Fitting an antibody to a helical face of a Bacillota PH domain-containing protein

A helical surface that mixes greasy and polar side chains poses two chemical problems at once. A binder must cover the aliphatic and aromatic groups closely enough to displace water, while leaving nearby amides and charges either solvated or paired. The target here, a PH domain-containing protein from Bacillota, presented such a surface to an antibody Fv.

Target sequence: MNEKIELLKKIRISADKNYISDLRNNIVFTYVQVNKILFFSIDDYSLDEWNNAIKYINQKDLSFNTKKEAKKYLYILMFIKARLNDL

Starting Fv: VH: QVQLVESGGGVVRPGRSLRLSCAASGFTFSNNGMNWVRQAPGKGLEWVAYIRYDGSQKYYRDSVKGRFTISRDDSKNTLYLQMNSLRTEDTAVYYCARGKPYLEDPSSFPDRIDVWGLGTTVTVSS VL: DIVMTQSPLSLSVTPGEPASISCRSSQSLYTDNYGNQVDWYLQKPGHSPQLLIYLFVFLDSGVPDRFSGSGSGTEYTLKISRVEAEDVGVYYCMQQTEFPYTFGQGTKLEIK

Backbone model:
Amino acid sequence: MNEKIELLKKIRISADKNYISDLRNNIVFTYVQVNKILFFSIDDYSLDEWNNAIKYINQKDLSFNTKKEAKKYLYILMFIKARLNDL
Amino acid sequence: QVQLVESGGGVVRPGRSLRLSCAASGFTFSNNGMNWVRQAPGKGLEWVAYIRYDGSQKYYRDSVKGRFTISRDDSKNTLYLQMNSLRTEDTAVYYCARGKPYLEDPSSFPDRIDVWGLGTTVTVSS
Amino acid sequence: DIVMTQSPLSLSVTPGEPASISCRSSQSLYTDNYGNQVDWYLQKPGHSPQLLIYLFVFLDSGVPDRFSGSGSGTEYTLKISRVEAEDVGVYYCMQQTEFPYTFGQGTKLEIK
């Protein structure tokens, strides 16, 4: 059995949250939790998986044409959530 | 065509005042935080001040606190730096610099300094 | 204030060869309270600075992909995989993690 974890679950675990729906809230994330996303392997997931994770978390109909762009957007989205708590 | 054009520099004696202006065009000025950054002759870059997109927060380097005031007039798309009690160590080229939100959302925070003006020269000497 | 220390301060590179510039912060920029907001700028001779890299890893729009950034904690690096003539100038790192924002001293890159 492969150890591949669904992308939203991997994000949830990295952010130390109990539920995937916690990723949608304006809940506090730490910069350490957010930076773990930079270490995710781009090629472990399809472009659709990256785009679907972003749509779920951001609740906007927004898609990217490359995995690199999608991962970058996901990281920045989560970084903004961490920084908003810092204000 | 995003542009920032500074003006108001000049040669003044220590203790005098100058007001710098920065005219912004090609973007929605009211959605962006703004910075002043300076560069003394032959020296590196030195951040001076920041004003939030809505004007609610202002930050300064310690050496200019109480002497310099950053402000903005969104109706004129203009950033200002009022410089009082000028000292010889304030001699520099002063750059206006835009804070671009990381995401496309207006007023998104944090931001990055992405566009710089051409600079205006301030010389403080006796 | 967070001090940013660049190394080297001057660099002479043969065209087509790689270059590497490092920037060390006086305290970790990677904590629960601090983000890795390290940016890289190029100031070409006679010009105002231009943004190359933000959030220590992301290229600004229009910047060639021969530029790259990396880092963690206190150590941040800008790399140029193949130096070209238009890369001449002074490179600055800057932290935006906390006020006051601070720049490194600059690294002058020349073509040999």

Every structure and every effect on binding below was a computational prediction, and none was measured. Binder residues carry H: or L: for the heavy or light chain, target residues have no prefix, and numbering is sequential along each chain.

At the start, CDR-H3 lay against the target helix bearing Y73, I76, F79, I80 and R83. CDR-L2 met the same helix and also L38, while CDR-L1 reached T30, V32 and N35. Each round mutated the best design so far and was judged against it.

1. The first round combined H:S108→I + L:Y54→N + L:V57→F. The serine had grazed I80, the framework tyrosine had hydrogen-bonded to K72, and the valine had brushed L38. The combination was predicted to be severely damaging and was dropped. No reliable model of the complex emerged, so the effects of enlarging two side chains and shortening a third could not be separated.

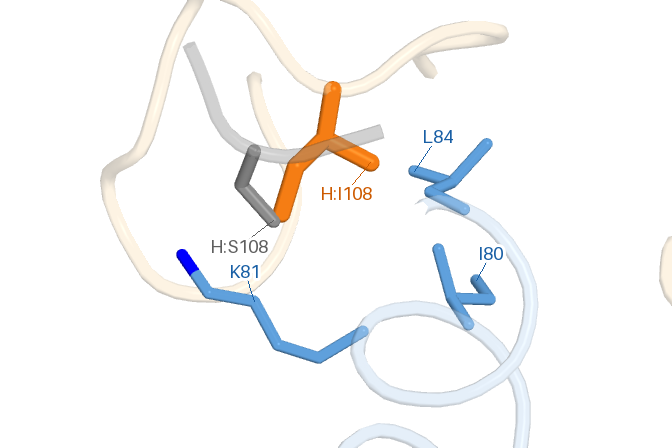
H:S108→I near I80, K81 and L84, with the old side chain gray, the new one orange and target residues blue. The close-ups each come from a single predicted structure, whose polar contacts are dashed; the text follows the consensus of the predictions, so the two can differ.

2. L:N36→R replaced a CDR-L1 amide that hydrogen-bonded to N35 with a long cation. It was predicted to be tolerated, but without a gain it was not kept. Arginine only skimmed N35, L38 and F79, suggesting that the original hydrogen bond contributed little.

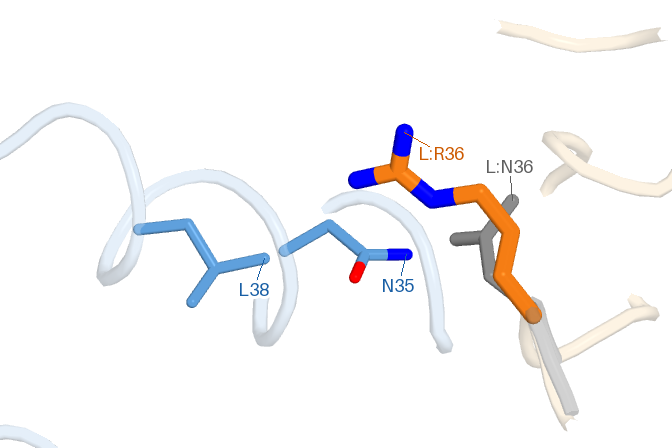
L:N36→R beside target N35 and L38.

3. L:V57→W put a large indole in CDR-L2, where valine had scarcely reached L38. The predicted effect was neutral, and valine stayed. Tryptophan did rest against L38, so there appeared to be room for bulk, although filling it brought no evident reward.

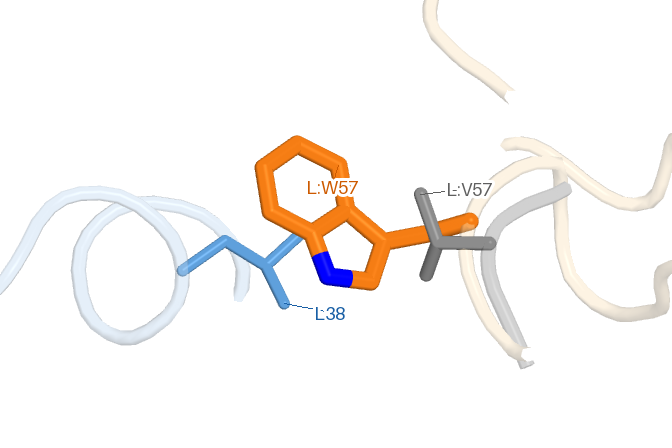
L:V57→W beside target L38.

4. L:Y101→D introduced an acid at a CDR-L3 position with no persistent target contact. The mutation was predicted to be tolerated, and the starting design remained the best so far. Aspartate found no partner either, which probably explained the indifference to so large a chemical change.

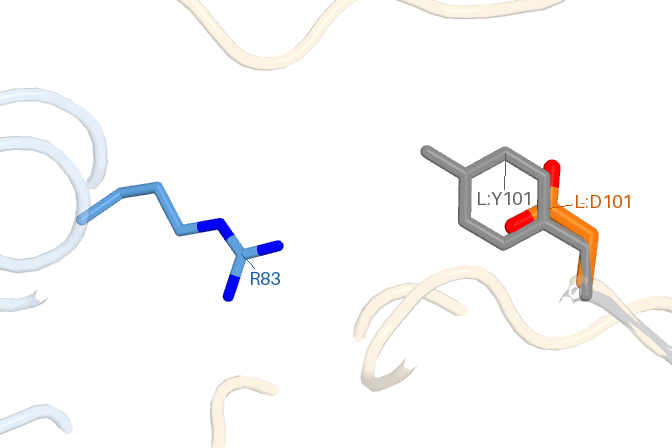
L:Y101→D with target R83.

5. H:P106→F exchanged a CDR-H3 proline, which had no lasting hold on the target, for an aromatic residue. This was predicted to be advantageous and was carried forward. The ring settled against L77, I80 and K81. Nearby, H:D105 gained a backbone hydrogen bond with K60 and a hydrogen bond to Y73, while L:L55 picked up Y75. Burial of more nonpolar surface was the likely benefit, although removing proline's backbone constraint may also have helped.

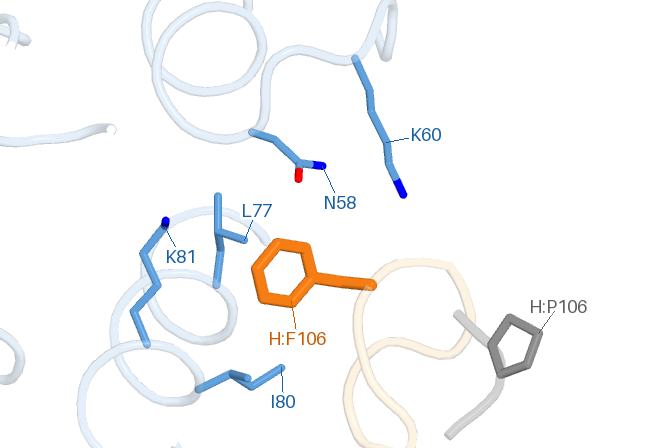
H:P106→F among target N58, K60, L77, I80 and K81, with the earlier binder superimposed on the variant's pose.

6. L:L59→Y placed a phenol in CDR-L2, where leucine had only grazed K72. It was predicted to be damaging, so leucine was retained. Tyrosine engaged K72 no more closely, and the backbone hydrogen bond between H:D105 and K60 disappeared. The contacts at the mutated position did not explain the penalty.

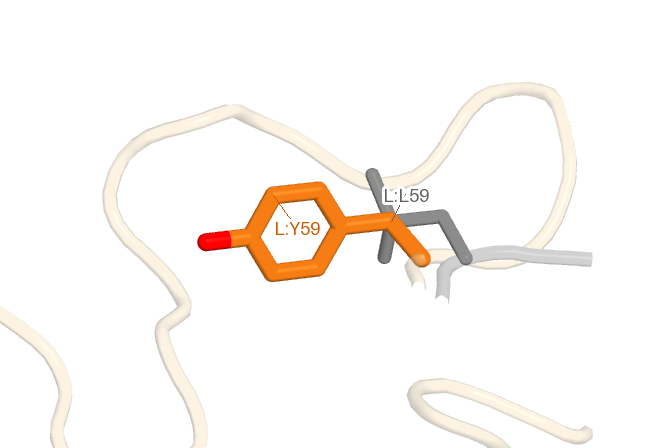
L:L59→Y, with no target residue near enough to draw.

7. H:R52→L removed a positive charge from CDR-H2, at a position without a stable target contact. The change was predicted to be neutral and was not adopted. Leucine likewise stayed clear of the target, consistent with a position outside the working interface.

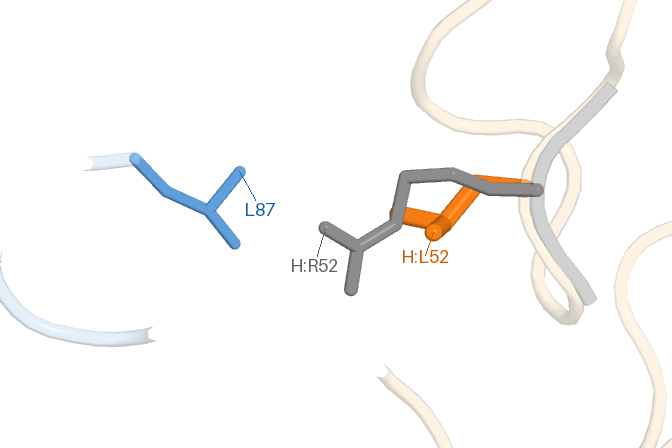
H:R52→L with target L87.

8. This round combined H:Y102→F + H:F106→L + L:L59→W. The tyrosine had covered I76 and F79, the phenylalanine had met L77, I80 and K81, and the leucine had brushed K72. The set was predicted to be strongly damaging and was discarded. The variant could not be placed on the target with confidence. A missing hydroxyl, a lost ring or added light-chain bulk could each have contributed.

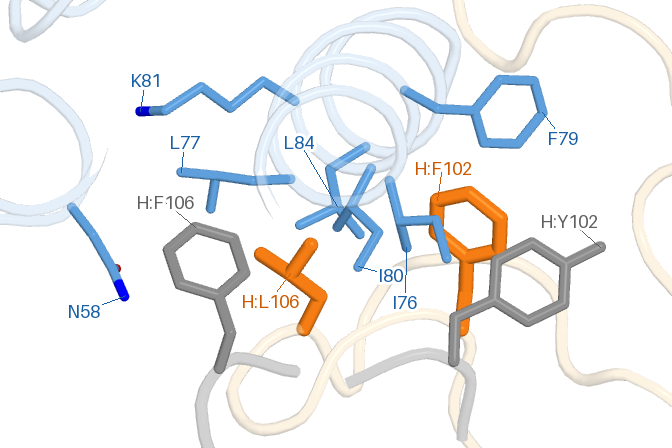
H:Y102→F + H:F106→L, overlaid on the earlier design's pose near target I76, L77, F79, I80, K81 and L84.

9. L:Y30→L substituted a branched aliphatic side chain for a CDR-L1 ring that lay against V32 and N35. The mutation was predicted to be advantageous and joined H:F106 in the best design so far. Leucine kept both contacts and added Y31, although L:N36 lost its hydrogen bond to N35. The smaller side chain may have let the loop fit this patch more snugly.

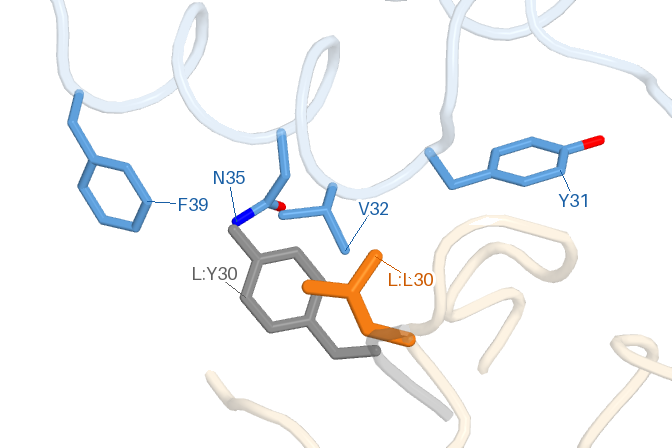
L:Y30→L among target Y31, V32, N35 and F39.

10. H:D105→S shortened and neutralized a CDR-H3 residue that made a backbone hydrogen bond with K60. It was predicted to be tolerated, with no gain, and aspartate stayed. Serine held no regular contact with the target, implying that this link was dispensable, as polar contacts that compete with water often are.

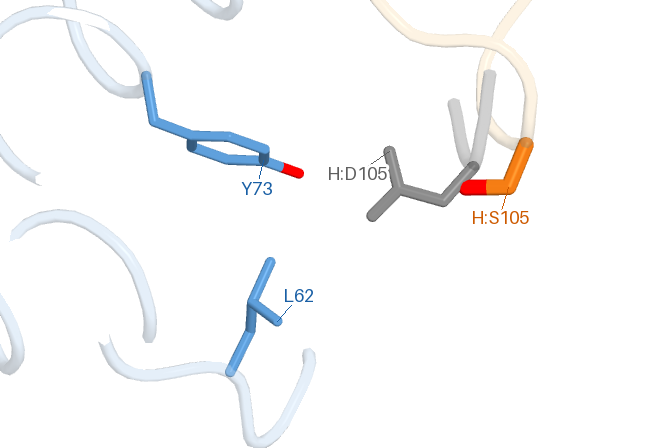
H:D105→S near target L62 and Y73.

11. L:Y34→V trimmed a CDR-L1 aromatic residue that only glanced off Y31. Predicted binding was essentially unchanged, and the mutation was set aside. Valine touched Y31 just as lightly, so the ring had probably been doing little at the interface.

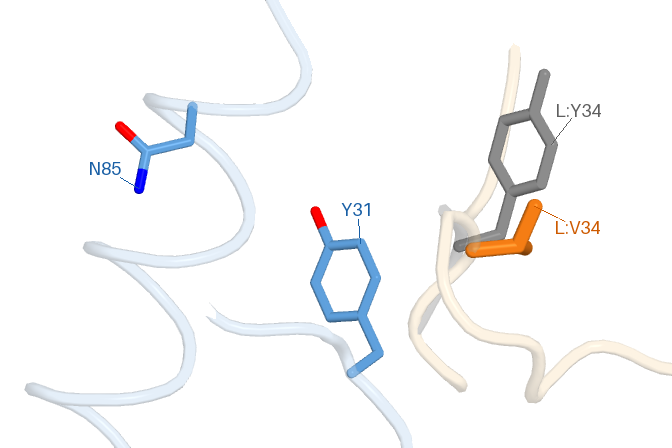
L:Y34→V with target Y31 and N85.

12. H:F109→W enlarged a CDR-H3 ring that had begun against R83 and by now rested on L87. The substitution was predicted to be tolerated but was not kept. Tryptophan formed no sustained contact, which suggested that the packing against L87 was worth little.

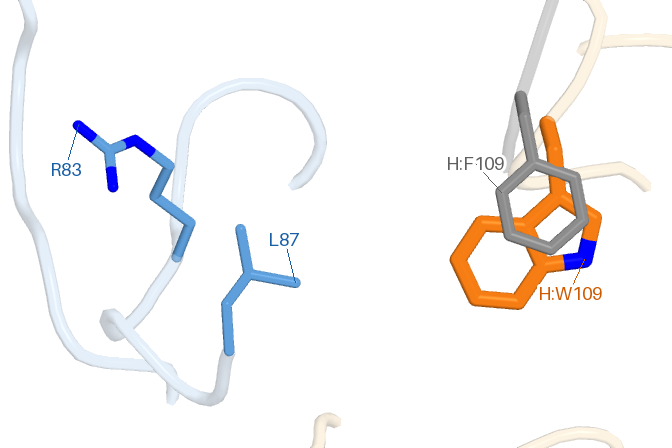
H:F109→W near target R83 and L87.

13. L:F56→Y added a hydroxyl to the CDR-L2 ring that leaned on L38. The predicted effect was neutral, and phenylalanine remained. Tyrosine preserved the packing and hydrogen-bonded to N35. The new bond may only have repaid the cost of stripping water from the two polar groups.

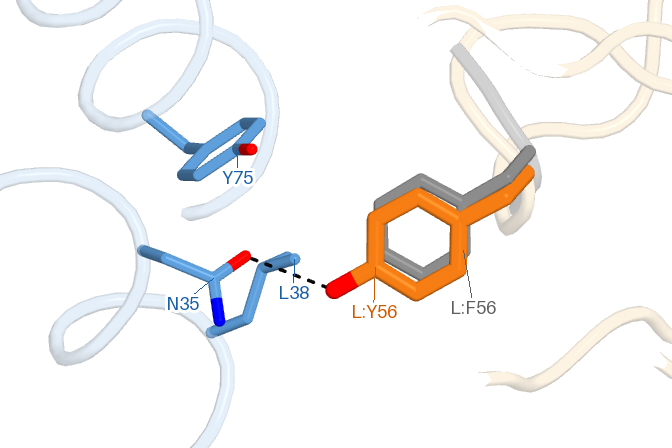
L:F56→Y among target N35, L38 and Y75.

14. This round combined H:F109→G + L:Y34→K + L:V57→I. The phenylalanine had lain against L87, while the tyrosine and valine had lightly touched Y31 and L38, respectively. The set was predicted to be advantageous, and all three mutations were carried forward. Glycine grazed L84, lysine still only brushed Y31, and isoleucine packed against L38. Elsewhere, H:D105 formed a salt bridge with K60 and H:F106 reached L84, while L:Y54 lost its hydrogen bond to K72. Glycine may have let CDR-H3 resettle as isoleucine filled space beside L38, but no single mutation could be credited.

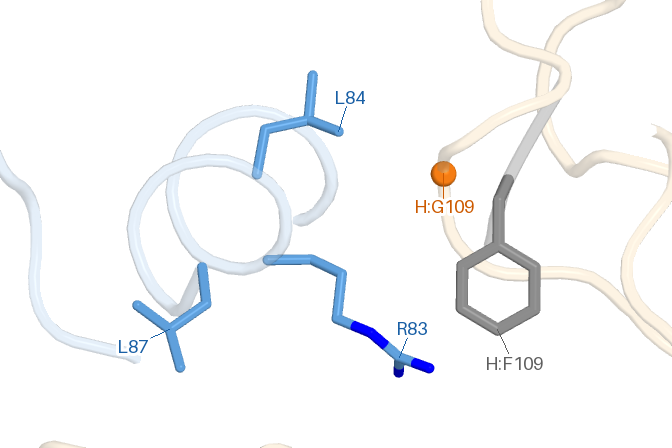
H:F109→G near target R83, L84 and L87.

15. L:F56→V replaced the ring resting on L38 with a small branched side chain. It was predicted to be tolerated and, offering no improvement, was not adopted. Valine lost steady contact with the target, while L:Y54 regained its hydrogen bond to K72. That bond, or the neighboring L:I57 beside L38, may have compensated.

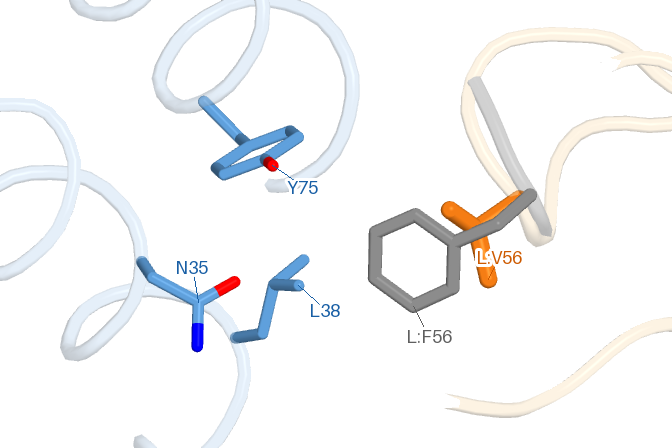
L:F56→V among target N35, L38 and Y75.

16. H:F106→Y added a hydroxyl to the ring that now covered I80 and L84. The change was predicted to be neutral, so phenylalanine stayed. Tyrosine packed against L77, I80 and L84 and hydrogen-bonded to N58. The ring common to both residues therefore seemed to supply most of the benefit.

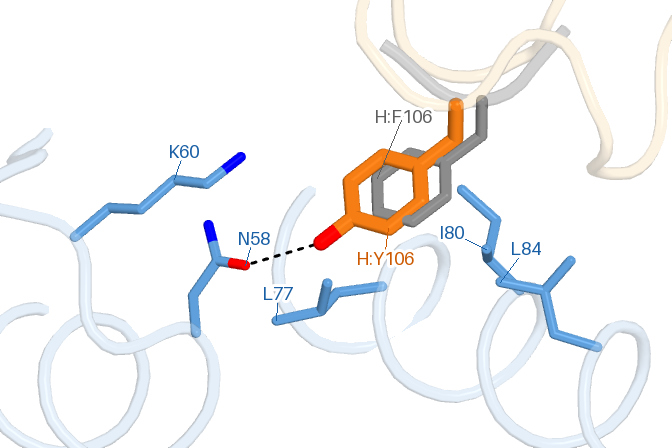
H:F106→Y among target N58, K60, L77, I80 and L84.

The best design overall came from round 14 and was predicted to be far better than the start. It carried H:P106→F + H:F109→G + L:Y30→L + L:Y34→K + L:V57→I, and its interface was modelled with confidence.

Final Fv: VH: QVQLVESGGGVVRPGRSLRLSCAASGFTFSNNGMNWVRQAPGKGLEWVAYIRYDGSQKYYRDSVKGRFTISRDDSKNTLYLQMNSLRTEDTAVYYCARGKPYLEDFSSGPDRIDVWGLGTTVTVSS VL: DIVMTQSPLSLSVTPGEPASISCRSSQSLLTDNKGNQVDWYLQKPGHSPQLLIYLFIFLDSGVPDRFSGSGSGTEYTLKISRVEAEDVGVYYCMQQTEFPYTFGQGTKLEIK

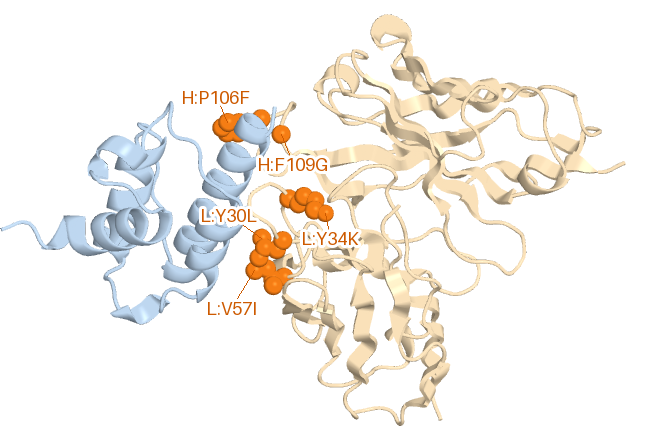
The whole final complex, with the target pale blue, the binder pale orange and side chains that differ from the start as orange spheres.

The predictions favored a binder that covered the target's nonpolar helical surface with both chains. In CDR-H3, that meant an aromatic ring at H:106, either phenylalanine or tyrosine, over I80 and L84. In CDR-L1, it meant leucine in preference to tyrosine at L:30, against Y31, V32 and N35. H:Y102, H:L103, H:P110, L:L55 and L:F58 completed the hydrophobic cover around Y75, I76, F79 and I80, although none was varied alone. L:F56 and L:I57 shared L38, a region that accepted side chains of quite different sizes. Glycine at H:109, lysine at L:34 and isoleucine at L:57 were favored as a set.

Polar partners bordered this cover, with H:D105 paired to K60, L:Q37 to R83, and the backbone of L:D32 to that of Y31. Adding or removing a single hydrogen bond, however, often made little predicted difference. The changes to avoid were tyrosine at L:59 and the combinations H:S108→I + L:Y54→N + L:V57→F and H:Y102→F + H:F106→L + L:L59→W. Overall, the predictions favored well-fitted nonpolar side chains at H:106 and L:30 over extra bulk or hydrogen bonds at the margins.